# Editing a minibinder against a RidA family protein

The starting design was a helical minibinder of 71 residues, modelled against a RidA family protein from an Acidobacteriota bacterium.

Target sequence: MGCRIGPFVMTSGIFGMDPETRKAPDDIEGQCRLMFANIRRVMEAAGGSTDDIIKMVVWTKDKSFKDAMNNEWAAMFPDPHSRPARHTMLYSAFSGNYLIQCEIFAVLSSDR

Starting binder: SPEFDYERAREYISLGKELAKKIKNKKIKSALKLFISSFSSSLKSEEGSEDGYYRSERALARLVKNQKLLQ

Backbone model:
């Protein structure tokens, strides 16, 4: 989940989990779609938008999962000159059927 | 499209560090320091995307210019 400290938003792990069912689909495309939807939900709950995100750290179970993640990344951040900083790492110890997670850092705007 | 101005960014980082010294709230101070450190490290390595530099610089500039956001 997220923590807001003044204008700063910092989150723990955000997963490709459906918040209503608390289940993640088995496929990487579904998990990426839900993970990015969850990013938006966290930012809106904090009183901001995805435009306020300055950094995302991503963990994937397999290198091949970057393609599905990149599709959602480009959809959320279509302007290549207005994207968060991104770090991607491999991580094999996910619980359950999770294949991907992220953490974000954002700085909220004063006029929002 | 203009190239990223590294000198301008370093100036904002310096101003941000001075601002951090004045922040009384420990959690806000620590968060600001973390933000500045992350941005500064990224610039030095030049490994990150210039995309992230613009967002970080804009955010830092806004905080420096409008310090009440950091009460």
């Amino acid at each position: 989940m997220g923590c807001r400290i003044g204008p700063f938003v910092m989150t723990s792990g955000i997963f490709g989990m459906d918040p209503e069912t608390r289940k993640a689909p088995d496929d990487i495309e579904g998990q990426c779609r839900l993970m990015f939807a969850n990013i938006r939900r966290v930012m809106e709950a904090a009183g901001g938008s995805t435009d306020d995100i300055i950094k995302m750290v991503v963990w994937t179970k397999d290198k091949s999962f970057k393609d599905a993640m990149n599709n959602e990344w480009a959809a959320m951040f279509p302007d290549p000159h207005s994207r968060p900083a991104r770090h991607t790492m491999l991580y094999s110890a996910f619980s359950g059927n999770y294949l991907i997670q992220c953490e974000i850092f954002a700085v909220l705007s004063s006029d929002r | 499209s203009p190239e990223f101005d590294y000198e301008r960014a370093r100036e904002y980082i310096s101003l941000g560090k001075e601002l951090a010294k004045k922040i009384k709230n420990k959690k806000i101070k620590s968060a600001l320091k973390l933000f500045i450190s992350s941005f500064s490290s990224s610039l030095k390595s030049e490994e990150g995307s210039e995309d992230g530099y613009y967002r970080s610089e804009r955010a830092l500039a806004r905080l420096v210019k409008n310090q009440k956001l950091l009460q």

Nothing here was measured: every structure was predicted, and every effect on binding was a computational judgment of the modelled interface.

The binder's helix 2 laid A31, L32 and F35 against target F8. In the following loop, binder G52 formed a backbone-to-backbone hydrogen bond with target R83. From helix 3, R55 hydrogen-bonded to the backbone of target T50, D51, I53 and S82 and formed a salt bridge with target D51. The binder's tail rested L69 on target S110 and L70 on target P7 and F8.

Each variant was compared with the baseline, the best design up to that point. All edits refer to the binder.

## Helix 2 and the turn into helix 3

D51E+R55L changed a loop aspartate lying on target P80 and the arginine bonded to the target's backbone. Our calculations indicated that the pair strongly disfavored complex formation. Leucine packed only on target R83, glutamate made glancing contact, and binder G52 lost its hydrogen bond. The likely cause was that leucine's side chain cannot donate arginine's hydrogen bonds.

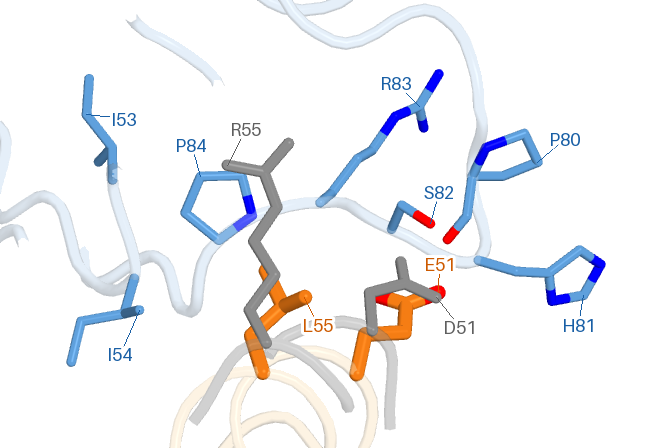
R55L and D51E near target I54, P80 and R83, with old side chains gray, new ones orange and target residues blue. The close-ups each come from a single predicted structure, whose polar contacts are dashed; only those that persist from model to model count as bonds in the text.

F35A+D51G trimmed a ring that touched target F8, I54, F105 and V107, plus the aspartate on target P80. With both in place, the binder was predicted to roughly match the baseline, and neither edit was kept. Alanine retained only target F105, and binder S38 lost its hydrogen bond to target K55. New bonds from binder R58 to target D51 may have offset those losses.

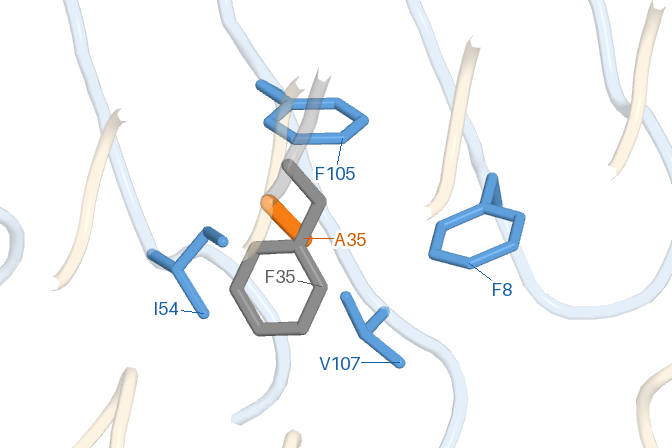
F35A beside target F8, I54, F105 and V107.

A31F+L34K replaced residues resting on target F8 and F105, respectively. The computed verdict was inconsequential, so the baseline stood. Phenylalanine spread across target I5, F8 and M10, while lysine found no lasting partner. A gain and a loss may have cancelled, or neither mattered much.

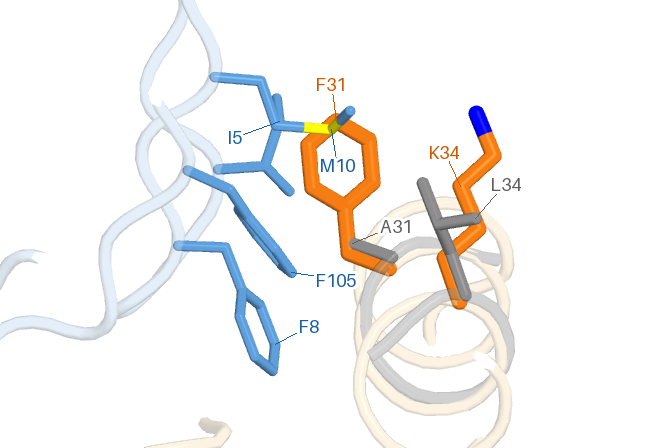
A31F and L34K with target I5, F8, M10 and F105.

L32R+R55E put a charge on the leucine touching target F8 and reversed the charge facing target D51. What this produced was much weaker predicted binding. The binder could not be placed reliably, but glutamate would plausibly be repelled by the target's aspartate and backbone carbonyls.

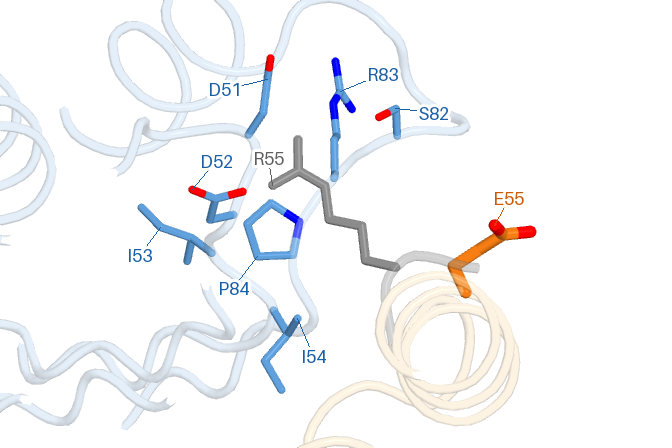
R55E laid onto the earlier design's pose, near target D51, D52 and R83.

G52F+R62K altered the glycine bonded to target R83 and an arginine lying on target S109. When these edits were introduced, the modelled complex was far weaker. Phenylalanine reached target I54 and A85 but lost the backbone bond, and lysine only grazed target S109. Glycine, having no side chain, probably let the backbones approach closely.

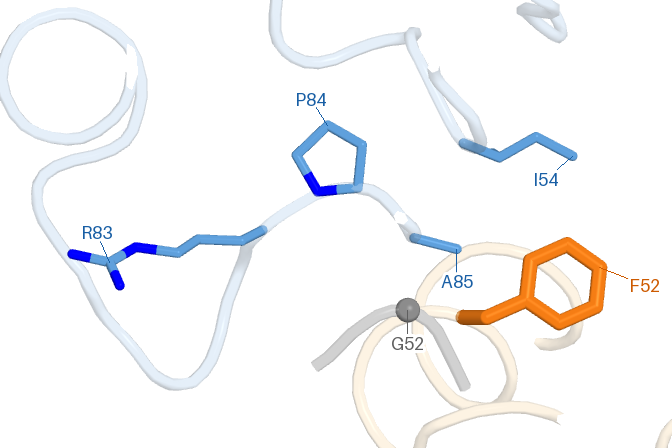
G52F among target I54, R83, P84 and A85.

R55Y+N66L exchanged the backbone-binding arginine and an asparagine that brushed target S110. Calculations indicated that this heavily disfavored binding. No dependable pose emerged. Tyrosine's rigid ring and lone hydroxyl were probably a poor substitute for arginine's fan of hydrogen-bond donors.

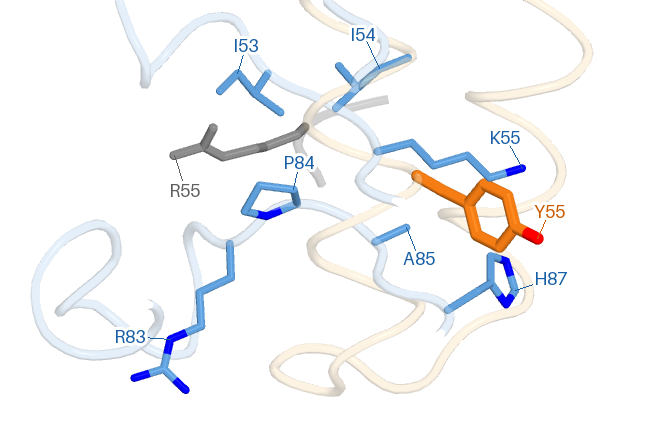
R55Y superimposed on the earlier design's pose, near target I54, R83 and P84.

## The flanking helices and the tail

L15K+S42M changed residues in helices 1 and 2, neither in regular contact with the target. With these in place, the binder was predicted to outbind the baseline, and both edits were carried forward. Methionine settled on target A85, lysine stayed clear of the target, and binder S38 lost its bond to target K55. The added nonpolar contact may explain the gain, although neither edit was tested alone.

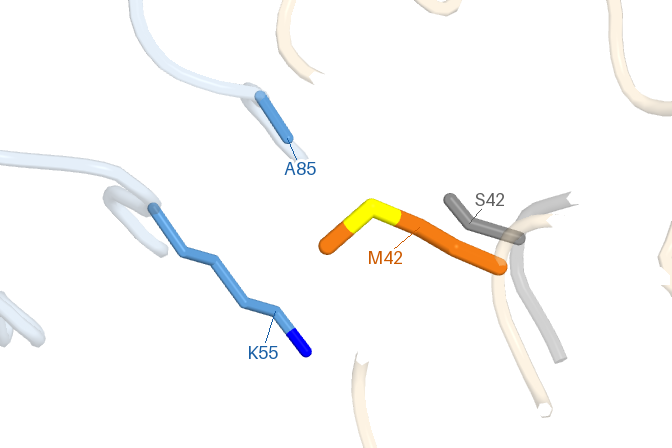
S42M beside target K55 and A85.

L32E+L69N put polar side chains in place of leucines on target F8 and S110. The computed verdict was severely detrimental. Glutamate still lay on target F8, but asparagine only skimmed target D111, and binder L70 came away from target F8. A loosened tail or a charge against the aromatic ring could have been responsible.

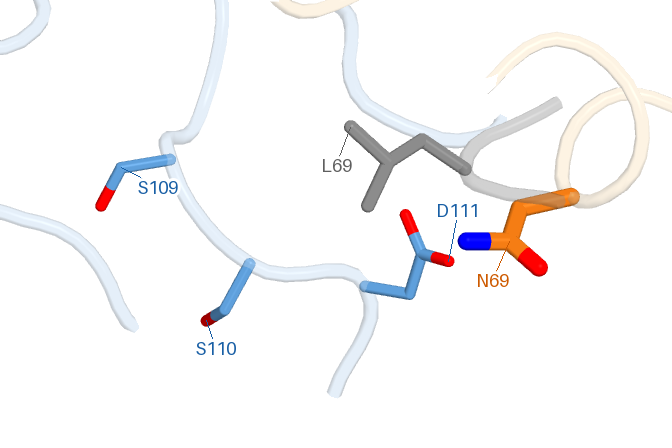
L69N beside target S109, S110 and D111.

R55Y+S56K replaced the arginine holding the target's backbone and a serine in faint contact with target I54. What resulted was far weaker predicted binding. The binder's position was uncertain, so new contacts could not be read. The edit shared with R55Y+N66L made loss of arginine the likelier cause.

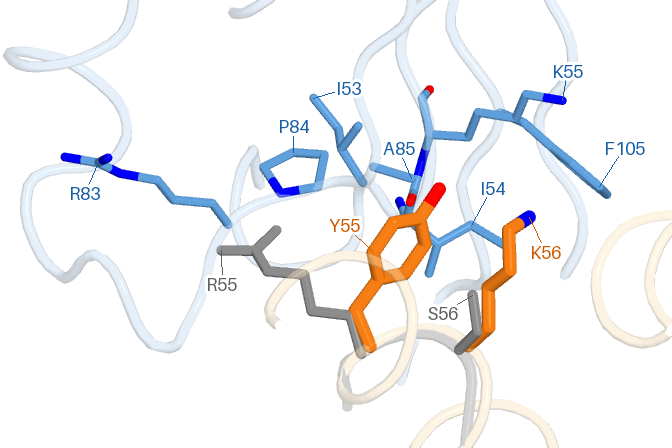
R55Y and S56K laid onto the earlier design's pose, near target I54, R83 and F105.

D51E+R55K preserved the charges of an aspartate grazing target P80 and R83 and of the backbone-binding arginine. With the pair introduced, the complex was computed to be much weaker, and it had no well-defined pose. Positive charge alone seemed insufficient, perhaps because lysine lacks the flat guanidinium group that lets arginine bridge several carbonyls.

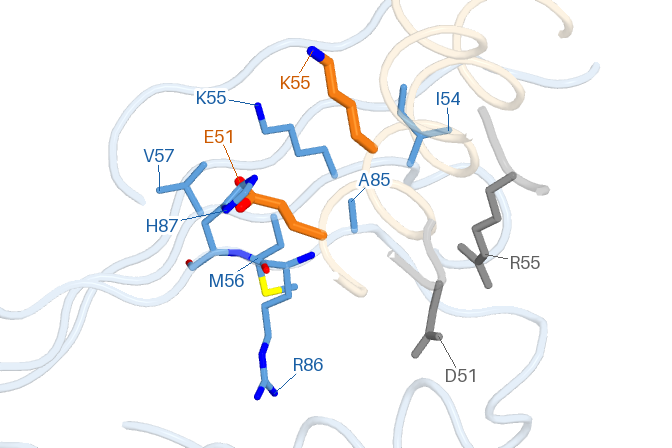
R55K and D51E superimposed on the earlier design's pose, near target I54, K55 and A85.

S38E+S56H enlarged serines that lightly touched target K55 and I54, respectively. Our calculations indicated that the pair favored complex formation, and it joined the baseline. Histidine packed against target I54, while glutamate still only brushed target K55. Binder Y54 met target H81, and binder R55 and R58 gained hydrogen bonds to target S82 and D51, respectively. Helix 3 may have seated better, outweighing the lost contacts of binder F35 with target F105 and binder M42 with target A85. Neither edit could be credited alone.

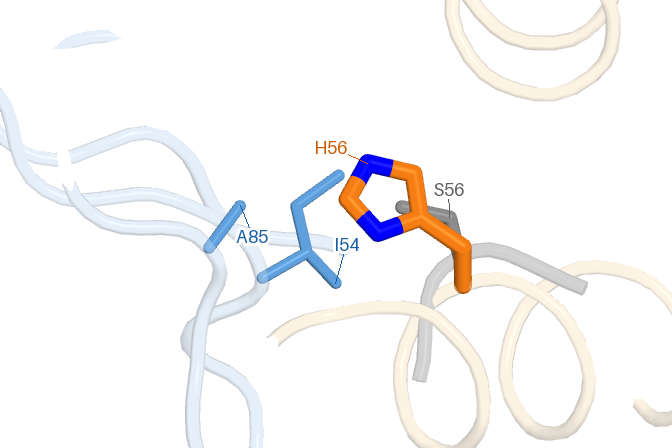
S56H beside target I54 and A85.

## The start of helix 2 and the face of helix 3

K27R+A31P changed a lysine just reaching target I5 and an alanine on target I5 and F8. In the predictions, this binder appeared to match the baseline, which was retained. Arginine remained peripheral, proline kept target F8, and binder I28 shifted from target G6 to I5. Proline may have been tolerated because it sat early in the helix.

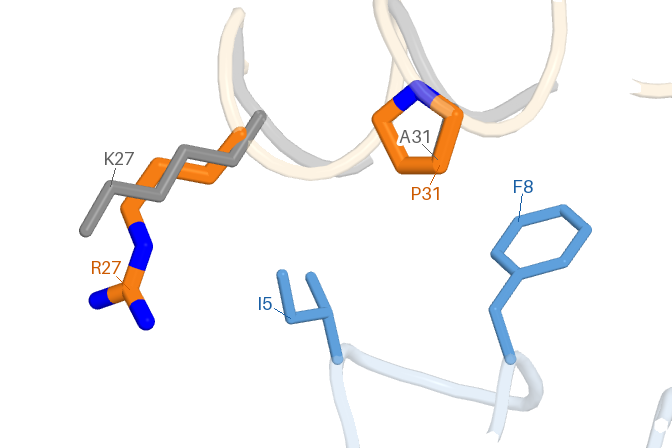
A31P and K27R with target I5 and F8.

F35W+R55Q altered the ring on target F8, I54 and V107 and the arginine paired with target D51. The predicted effect was highly detrimental. Tryptophan kept the ring's contacts and added target F105. Glutamine bonded to the backbone of target D51 and I53, but lost the salt bridge and the bonds to target T50 and S82. It was probably too short, as well as uncharged.

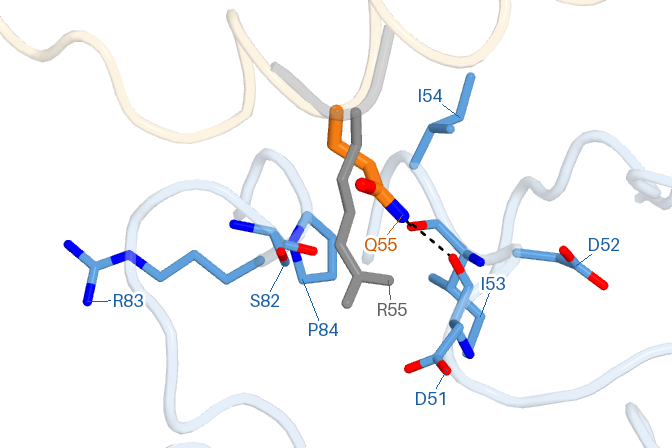
R55Q among target D51, I53, I54 and S82.

D51I+R55Y replaced the aspartate skimming target P80 and R83, along with the same arginine. What the pair produced was much weaker modelled binding. Isoleucine lay along target H81, S82 and R83, while tyrosine packed near target F77 and bonded to the backbone of target S82. This packing apparently could not repay the lost bonds to target T50, D51 and I53.

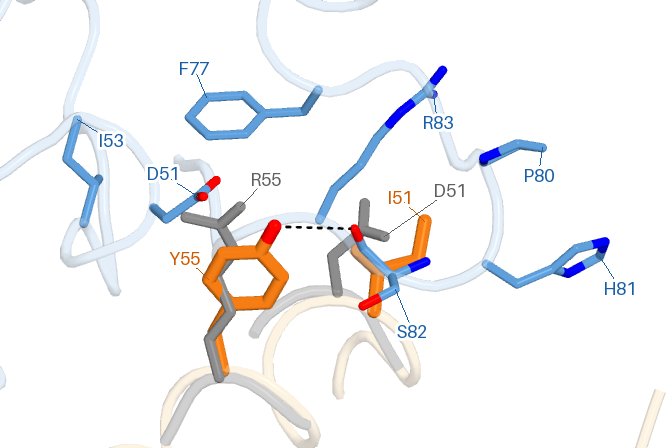
R55Y and D51I with target D51, F77, H81 and S82.

R55L+L70M changed that arginine and the tail leucine on target P7 and F8. When both were introduced, the predicted complex was far weaker. Methionine preserved the tail contacts. The new leucine touched target I54, R83 and P84 without hydrogen bonding, and binder G52 and R58 lost their bonds to the target's backbone. This suggested that arginine also held its neighbors in position.

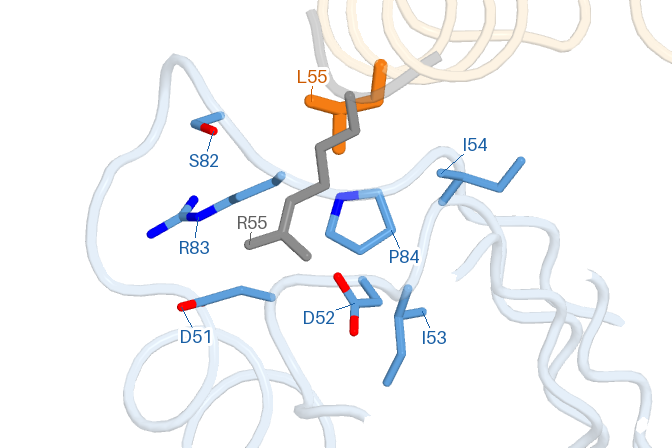
R55L among target D51, I54, R83 and P84.

I28W+R55M swapped an isoleucine on target G6 and the arginine at target D51. Calculations indicated that the edits greatly disfavored binding. Tryptophan covered target I5 and G6, and methionine touched target I54 and S82, while binder Y54 and L70 each lost contact with a partner. A long, flexible side chain seemed inadequate without arginine's polar tip.

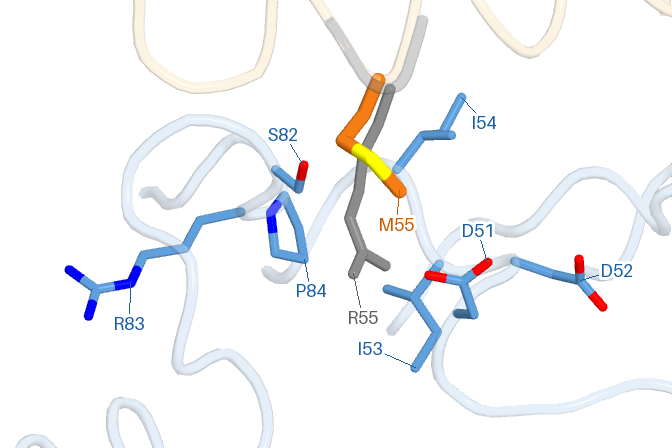
R55M among target D51, I54 and S82.

R55Y+H56M replaced the backbone-binding arginine and the histidine on target I54. With these in place, the binder was predicted to fall far short of the baseline. No reliable arrangement was found, so contacts offered no explanation, but the result echoed every other tyrosine variant at this position.

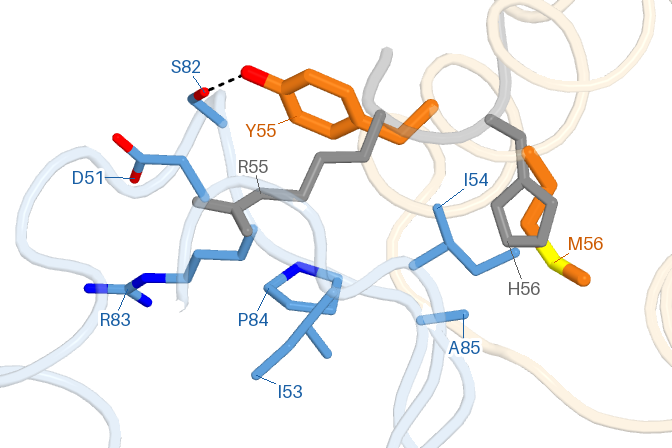
R55Y and H56M laid onto the earlier design's pose, near target D51, I54 and R83.

## The loops on either side of helix 3

G52E+R62K changed the glycine bonded to target R83 and the arginine on target S109. The computed verdict was strongly detrimental. Lysine kept its contact, whereas glutamate met target A85 and gave up the backbone bond. Binder R55 also lost a hydrogen bond to target S82. Losing glycine again seemed the likelier cause, though R62K accompanied both glycine edits and could not be excluded.

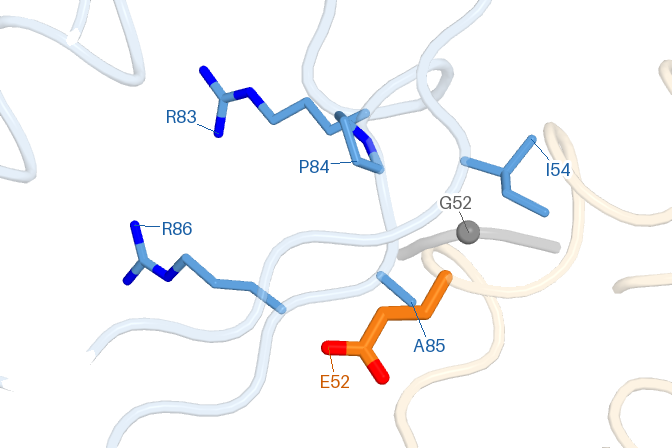
G52E near target I54, R83 and A85.

H56F+L69N replaced the histidine on target I54 and the leucine on target S110 and D111. What followed was much weaker predicted binding, with no trustworthy pose to interpret. Both variants containing L69N fared poorly, hinting that the tail needed its leucine, although each carried another edit.

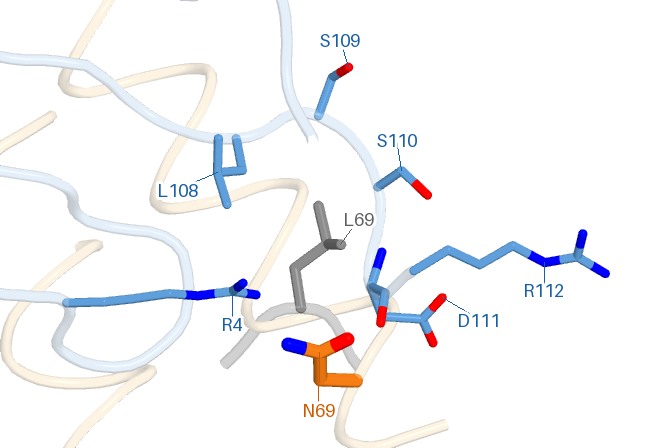
L69N superimposed on the earlier design's pose, near target S109, S110 and D111.

## The whole interface

The best design carried L15K+S42M+S38E+S56H. It was predicted to bind far better than the starting design, and its interface was modelled with confidence.

Final binder: SPEFDYERAREYISKGKELAKKIKNKKIKSALKLFISEFSSMLKSEEGSEDGYYRHERALARLVKNQKLLQ

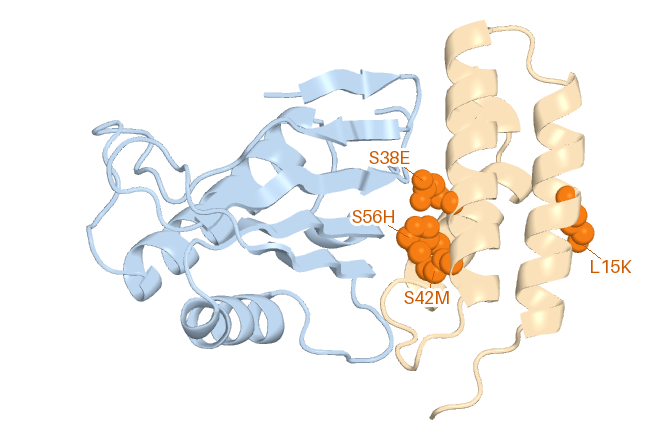
The final complex, with the target pale blue, the binder pale orange and side chains that differ from the start as orange spheres.

Above all, the predictions favored arginine at binder position 55, where it could bond to the backbone of target T50, D51, I53 and S82 and pair with the charge of target D51. Every variant replacing it fared far worse, whether the substitute was nonpolar, aromatic, polar, acidic or lysine. Each included a second edit, so the evidence lay in that consistency. More tentatively, the predictions favored glycine at binder position 52 for backbone pairing with target R83, and leucines at binder positions 32 and 69 against target F8 and S110.

The predicted gains came with pairs that placed larger side chains where serines had made little contact, including methionine at binder position 42 and histidine at 56 against target I54. Binder positions 31, 34 and 35 tolerated substantial changes in the pairs that left the arginine intact. The predictions therefore favored building around that arginine, and argued against trading its hydrogen bonds for packing, crowding the nearby glycine, or making those leucines polar.